The target was an HTH arsR-type domain-containing protein.

Target sequence: MEETTVIADMSRIADDLKLLGDRTRLLMLSLLKEREWCVCEFVEIFDISQPAISQHLRKLRSKGIVKEQKRGQWIHYSLNVEDKPHIQAVLQLTPDSSTILAVLNKTQVTVCCELLH

Starting minibinder: SPKEELLARLLKAVQDGLEFQALLEAGELSPEDFREDMNSLAFQQRILARKLTAEEGADFVELAEEHGIPEEEYQGVVEEVERSQ

The predicted pose of the binder on its target:
């Protein structure tokens, strides 16, 4: 393994881990383990502004950690980590969605996306 | 109450639109990202507005005015409530 390749790989891993070092982004990724979510659902779950949610998702998307899929008029987010074992390893340590939603007092999320279809 | 919660969620969605505009004006949000974010927000506002009766729509207008929201920022909500009746 060449020295420049090793350094580049470690830099990529470090940058990805810095991005995961945010409580909200880590919880978002943990929820994405089990299903896709859209922006309005994340807003309801985390009870923070939509600009804040959009910024988190944009940071994750720019690193290829999540991907978008348009379903009708909604953009849904899903994990894109098949080639990112460092992220997979972290997510094995995080709780499942039912635990997260219970702690956040959000066991029933209104699915806004379905009302206009 | 369910009504009060719905009105609060809709007010928050309208206030988020103002925050997006402020980010655009401050150069902290690109025009392309702003357009995407505002489209998503407008869709969310439409869904919430469809859950309101005409009387609840009038209550929302009063609430928005109490919070200093300019009419142009909530007018689309009012139109959607009227359309969904």
């Amino acid at each position: 393994m060449e020295e420049t390749t090793v350094i580049a790989d470690m830099s990529r891993i470090a940058d990805d881990l810095k991005l995961l070092g945010d409580r909200t982004r880590l919880l978002m990724l943990s929820l994405l383990k089990e299903r896709e979510w859209c922006v309005c659902e994340f807003v309801e779950i985390f009870d923070i502004s939509q600009p804040a949610i959009s910024q988190h998702l944009r940071k994750l998307r720019s690193k290829g950690i999540v991907k978008e899929q348009k379903r009708g008029q909604w953009i849904h987010y899903s994990l894109n980590v098949e080639d990112k074992p460092h992220i997979q390893a972290v997510l094995q340590l995080t709780p499942d969605s039912s635990t997260i939603l219970a702690v956040l007092n959000k066991t029933q999320v209104t699915v806004c996306c379905e009302l206009l279809h | 109450s369910p009504k009060e919660e719905l009105l609060a969620r809709l007010l928050k969605a309208v206030q988020d639109g103002l925050e997006f505009q402020a980010l655009l004006e401050a150069g902290e949000l690109s025009p392309e990202d702003f357009r995407e974010d505002m489209n998503s927000l407008a869709f969310q506002q439409r869904i919430l507005a469809r859950k309101l009766t005409a009387e609840e729509g009038a209550d929302f207008v009063e609430l928005a005015e109490e919070h200093g929201i300019p009419e142009e920022e909530y007018q689309g909500v009012v139109e959607e409530v009227e359309r969904s009746q």

All structures and outcomes here came from computational prediction, not measurement, and real binding may differ.

## E19S+F20W

Predicted engagement of the target by the E19S+F20W variant waned sharply. In the starting design, the first parent, Glu19 and Phe20 of helix 1 lay against the target's Pro51, with Phe20 also reaching target Gln50. The variant could not be placed with confidence. Shortening one side chain while enlarging its neighbour may have spoiled the fit.

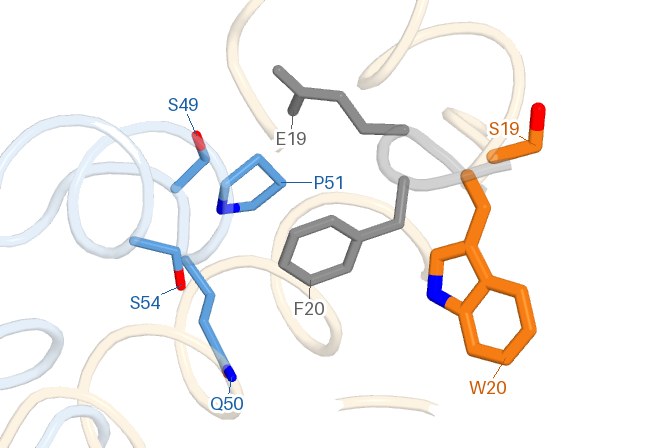
E19S+F20W laid onto the parent's pose near target Ser49, Gln50, Pro51 and Ser54, with old side chains gray, new ones orange and target residues blue. These views use one predicted model apiece and draw its polar contacts as dashes; the description keeps to bonds found in a majority of the models.

## D33R

The binder bearing D33R was predicted to stick to the target worse than the parent. Asp33, on binder helix 2, had formed a salt bridge with the target's Arg58. No reliable binding arrangement emerged after the replacement, plausibly because it turned an attraction into a repulsion between two arginines.

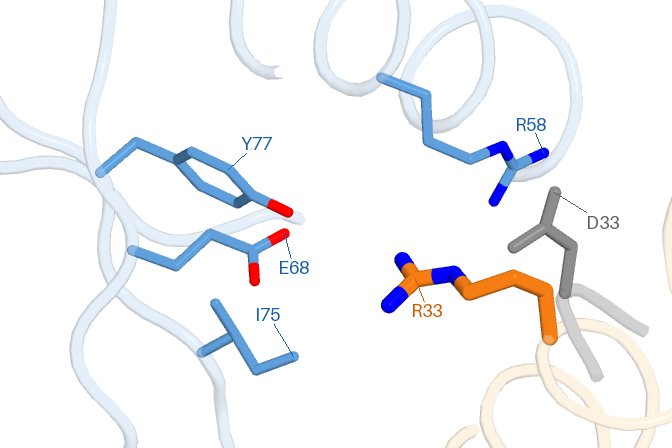
D33R with target Arg58, Glu68, Ile75 and Tyr77.

## D37W+R46H

Against the parent, D37W+R46H was predicted to make a poorer binder. On binder helix 2, Asp37 had also paired with target Arg58, while Arg46 had no lasting contact. The variant's placement was uncertain. Trading a salt bridge for a bulky neutral ring seems the likelier cause, although neither replacement was tried alone.

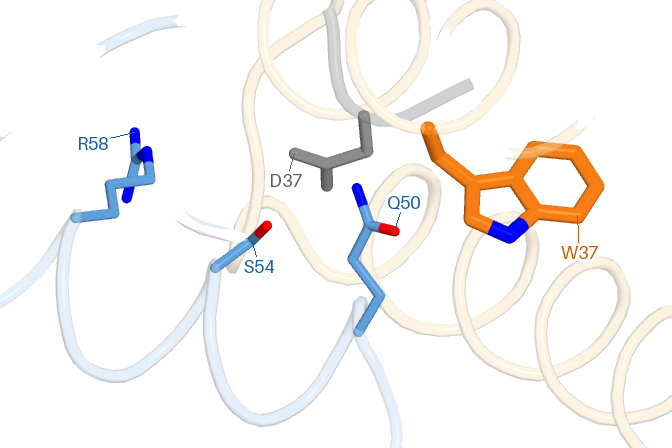
D37W with target Gln50, Ser54 and Arg58.

## L48V

The L48V variant's affinity was estimated to be higher than the parent's, and it became the new parent. Neither leucine nor valine at this helix 2 position touched the target consistently, though the binder's Phe20 gained a contact with target Ser54. The contacts do not readily explain the improvement; a smaller side chain may have let the helices settle differently.

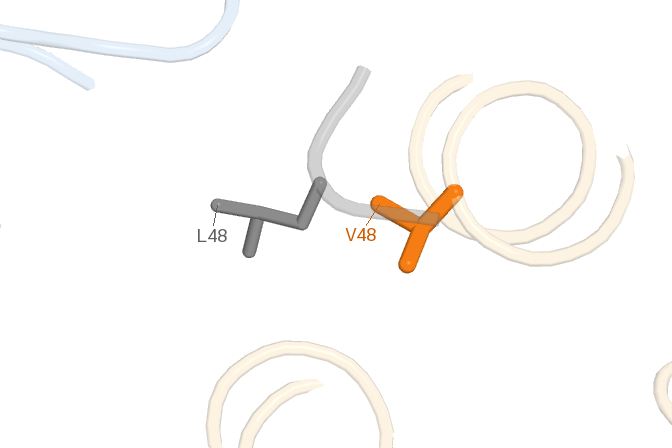
L48V, with no target residue near enough to be drawn.

## F20L+K51V

Modelled engagement fell steeply with F20L+K51V. The binder's Phe20 had covered target Gln50, Pro51 and Ser54, while Lys51, on binder helix 2, only grazed target Leu115 and Leu116. With two separate patches altered and no dependable structure of the complex, the loss could not be assigned to either replacement.

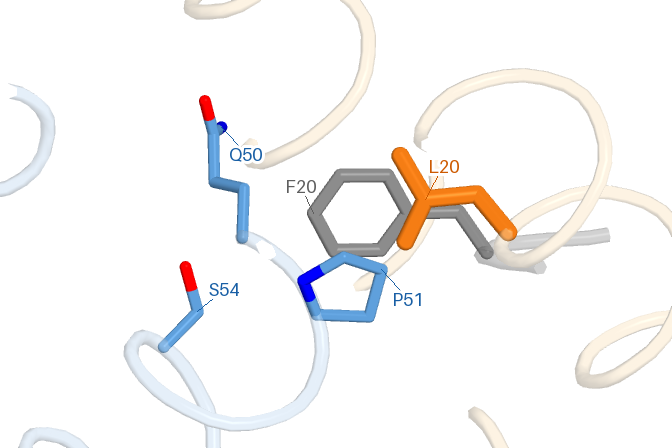
F20L with target Gln50, Pro51 and Ser54.

## D16L+E36Y

The binder bearing D16L+E36Y was expected to stick far worse than the parent. Its helix 1 lost Asp16, which had rested against target Gln50 and Pro51, and its helix 2 lost Glu36, which had brushed target Arg58. The variant found no convincing position, perhaps because larger, greasier side chains suited this mostly polar surface poorly.

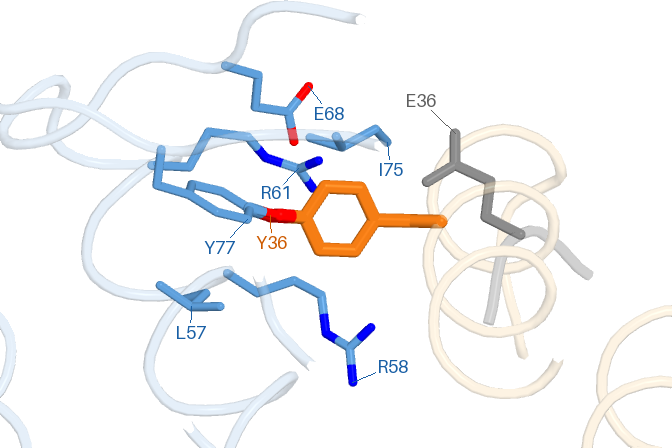
E36Y with target residues including Arg58, Arg61 and Glu68.

## E19I+I47M

Compared with the parent, E19I+I47M was predicted to give a much poorer binder. The binder's Ile19 still met target Pro51 but could not make glutamate's hydrogen bond to target Ser49. On binder helix 2, Met47 lost isoleucine's contact with target Leu116, and elsewhere binder Asp16 slipped off target Gln50. These losses probably added up.

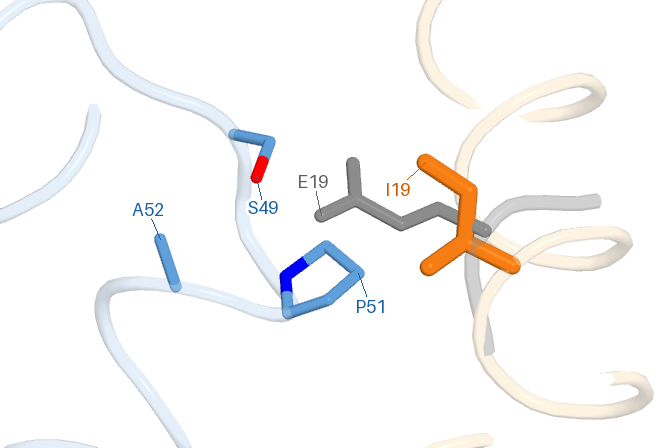
E19I with target Ser49, Pro51 and Ala52.

## Q44S+I47W

The Q44S+I47W variant's estimated affinity was far below the parent's. Gln44, on binder helix 2, had hydrogen-bonded to target Gln50 and leaned on target Trp74, and the shorter serine scarcely reached either. Binder Trp47 met the target's Cys112 in place of Leu116. A new hydrogen bond from binder Ser40 to target Gln50 apparently did not compensate.

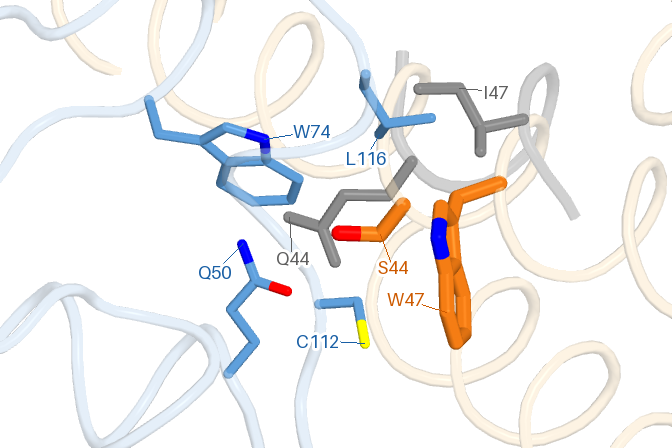
Q44S+I47W with target Gln50, Trp74, Cys112 and Leu116.

## K12R+Q44N

Predicted engagement waned with K12R+Q44N. Arg12, on binder helix 1, kept lysine's hydrogen bond to the backbone of target Ile48 and added a salt bridge to target Asp47. Binder Asn44, however, gave up the target's Gln50 and Trp74 for Cys40, and binder Glu19 lost its bond to target Ser49. Those losses may have outweighed both the bridge and the contacts gained elsewhere.

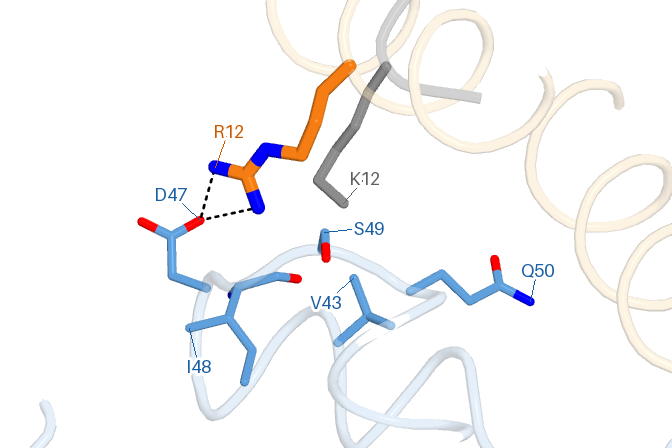
K12R with target residues including Asp47, Ile48 and Ser49.

## L6K+R9F

The binder bearing L6K+R9F was predicted to stick far better than the parent, and both helix 1 replacements were carried forward. Binder Arg9 had only skimmed target Thr110 and Cys112, whereas Phe9 settled against target Leu115 and Leu116. Binder Lys6 grazed target Leu115, where Leu6 had made no regular contact.

On helix 2, the binder's Gln44 now reached target Leu116, and its Ile47 reached target Trp74. An aromatic ring is a natural partner for two leucines, so covering that hydrophobic patch is a plausible explanation, though this variant did not separate the two replacements.

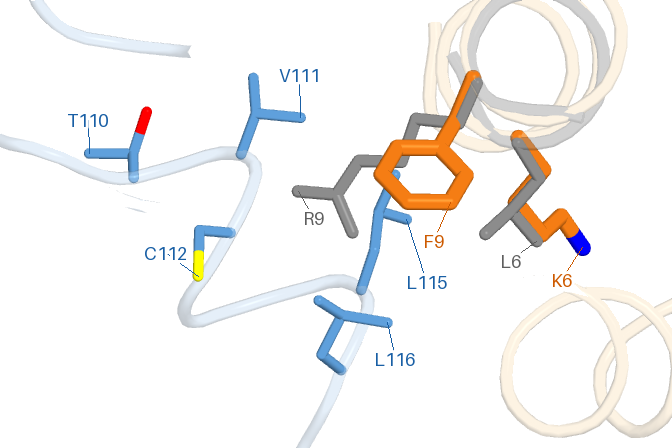
L6K+R9F with target Thr110, Val111, Cys112, Leu115 and Leu116.

## F20A+F43L

Against the parent, F20A+F43L was predicted to make a better binder, and the variant became the next parent. Leu43, on binder helix 2, kept phenylalanine's contacts with target Gln73 and Trp74. The binder's Ala20 hardly reached target Pro51, and its Glu19 no longer rested there.

New hydrogen bonds, however, linked binder Asp33, Asp37 and Ser40 to target Arg58, Ser54 and Gln50, respectively. Together, the smaller side chains may have let helix 2 sit more snugly.

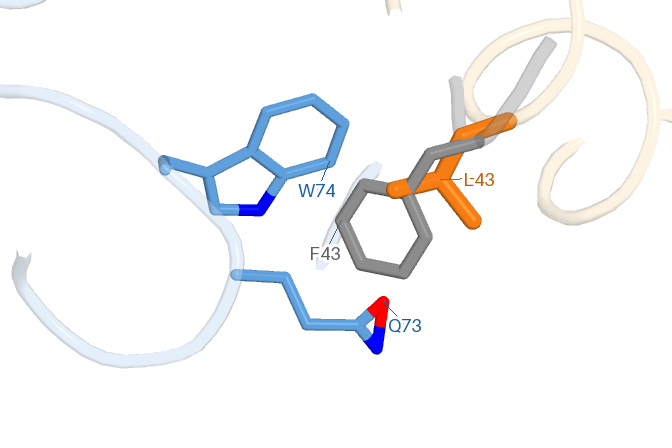
F43L with target Gln73 and Trp74.

## D16N+E28H

The D16N+E28H variant's affinity was estimated to be lower than the parent's. In the binder's loop, His28 preserved a backbone hydrogen bond with target Gln55. Binder Asn16 still bonded to the backbone of target Gln50 but lost contact with target Ser49, and binder Lys12 let go of target Ile48. Aspartate's negative charge may have helped hold that lysine, one helical turn away, in place.

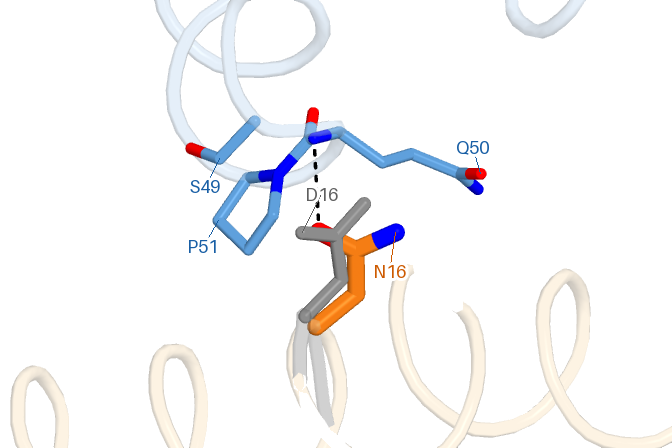
D16N with target Ser49, Gln50 and Pro51.

## D16A+L41Y

Computed engagement dropped markedly with D16A+L41Y. Tyr41, on binder helix 2, touched target Gln50 as leucine had. Binder Ala16 also touched it, but lost aspartate's hydrogen bond and its contacts with target Ser49 and Pro51. Despite some new packing elsewhere, the binder's Lys12 and Phe9 parted from target Ile48 and Leu115, respectively. Removing the aspartate may have loosened helix 1, though the tyrosine could also have contributed.

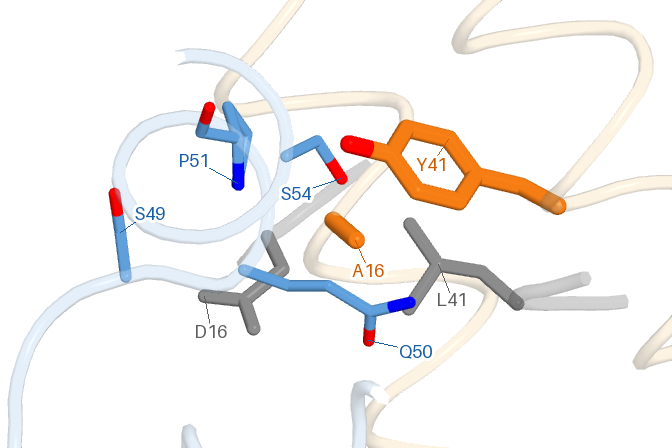
D16A+L41Y with target Ser49, Gln50, Pro51 and Ser54.

## I47E

The binder bearing I47E was predicted to stick about as well as the parent, which was retained. Binder Ile47 had lain against target Trp74 and Leu116. Glutamate kept the tryptophan contact and exchanged the leucine for a hydrogen bond to target Gln73, apparently an even trade where polar and hydrophobic surfaces meet.

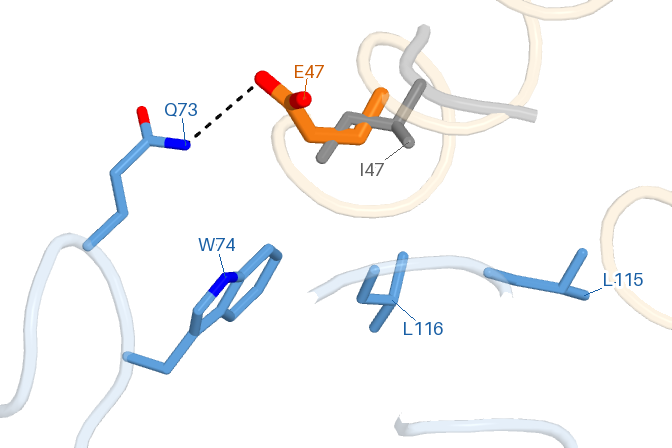
I47E with target Gln73, Trp74, Leu115 and Leu116.

## A20G

Relative to the parent, A20G was predicted to yield a poorer binder. Alanine and glycine both made only glancing contact with target Pro51, and the variant even gained contacts elsewhere, so the interface does not explain the decline. Glycine's flexibility may have made binder helix 1 less stable.

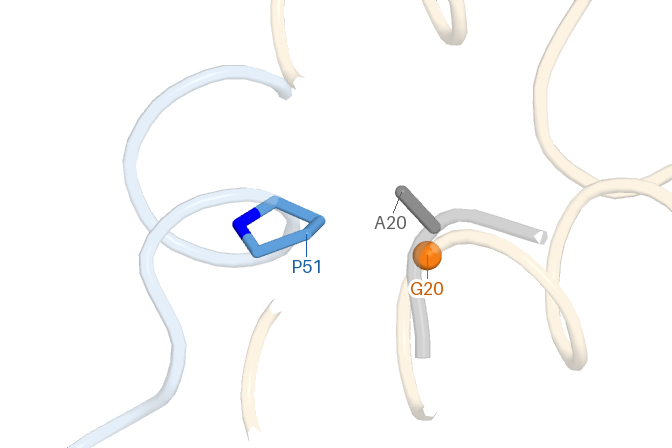
A20G with target Pro51.

## D16E

The D16E variant's affinity was estimated to be far lower than the parent's. Glutamate kept aspartate's charge, its contacts with target Ser49, Gln50 and Pro51, and its hydrogen bond to the target backbone. Yet binder Lys12 again lost its bond to target Ile48. That one extra methylene group cost so much suggests that spacing here is tightly constrained.

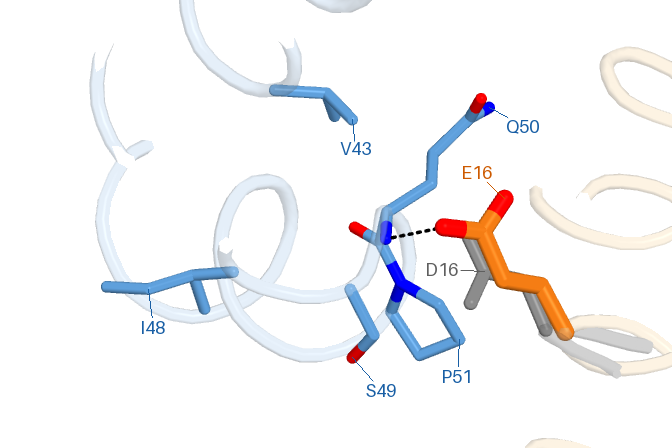
D16E with target Val43, Ile48, Ser49, Gln50 and Pro51.

## K12F+K51F

Predicted engagement weakened greatly with K12F+K51F. The binder's Lys12 had bonded to the backbone of target Ile48, and its Lys51 had lain against target Leu115. No trustworthy placement emerged for the variant. A phenylalanine side chain cannot donate that hydrogen bond, which may account for part of the loss.

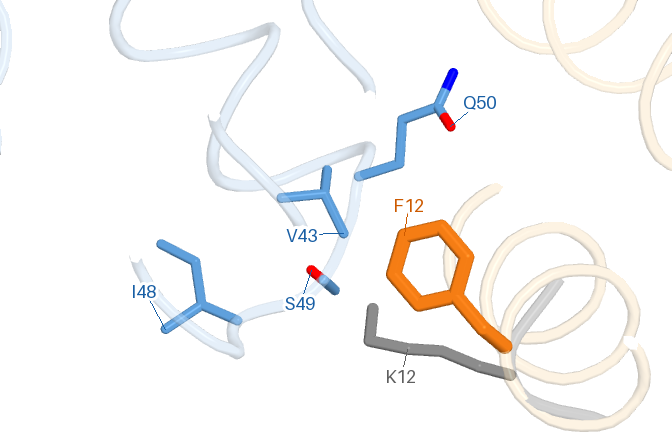
K12F laid onto the parent's pose, with target Val43, Ile48, Ser49 and Gln50.

## F9N

The binder bearing F9N was expected to stick far worse than the parent. Binder Phe9 had covered target Leu115 and Leu116, while the small, polar asparagine found no stable partner. The binder's Ser40 and Gln44 also lost their respective contacts with target Gln50 and Leu116. Because binder Lys6 remained, this variant isolated the ring's importance, probably as a hydrophobic anchor.

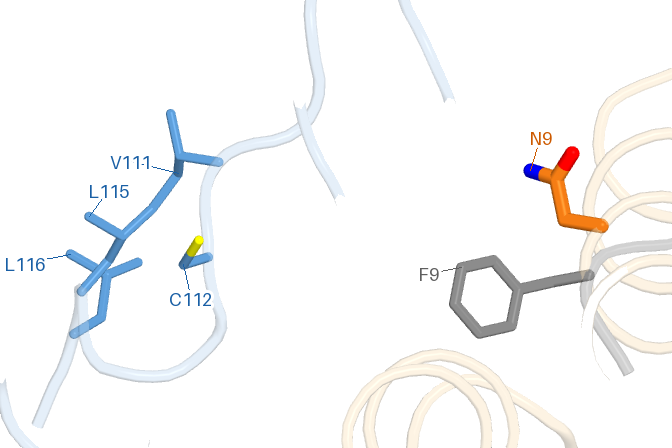
F9N with target Val111, Cys112, Leu115 and Leu116.

## F9S+D16T

Against the parent, F9S+D16T was predicted to leave a much poorer binder. It removed both the ring that covered target Leu115 and Leu116 and the aspartate that bonded to the backbone of target Gln50. The complex could not be modelled confidently, consistent with the sensitivity of each position on its own.

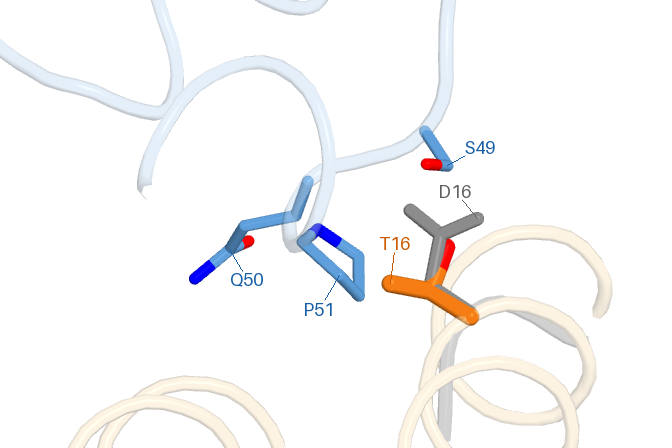
D16T laid onto the parent's pose, with target Ser49, Gln50 and Pro51.

## What the predictions favor

The best design combined L6K+R9F+F20A+F43L+L48V. Its interface was modelled with confidence, and it was predicted to bind far better than the start.

Final sequence: SPKEEKLAFLLKAVQDGLEAQALLEAGELSPEDFREDMNSLALQQRIVARKLTAEEGADFVELAEEHGIPEEEYQGVVEEVERSQ

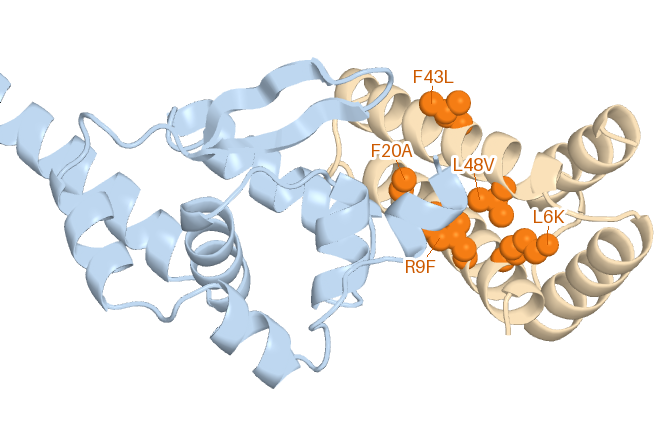
The final complex, with the target pale blue, the binder pale orange and side chains that differ from the start as orange spheres.

On binder helix 1, the predictions favor a large hydrophobic residue, here Phe9, against target Leu115 and Leu116. They also favor a hydrogen bond donor such as Lys12 for the backbone of target Ile48, and specifically aspartate at position 16 for that of target Gln50. Alanine suffices at binder position 20, at least alongside Leu43.

On binder helix 2, they favor acidic Asp33, Glu36 and Asp37 around target Arg58, and Gln44, long enough to span target Gln50 and Trp74. Binder Leu43 and Ile47 cover that tryptophan, with glutamate tolerated at 47, while valine is preferred to leucine at 48.

The clearest things to avoid in the binder are a positive charge at 33, a small polar residue at 9, glycine at 20 and even a conservative replacement of Asp16. Shortening Gln44 also looks unfavorable, though it was only tried alongside other changes.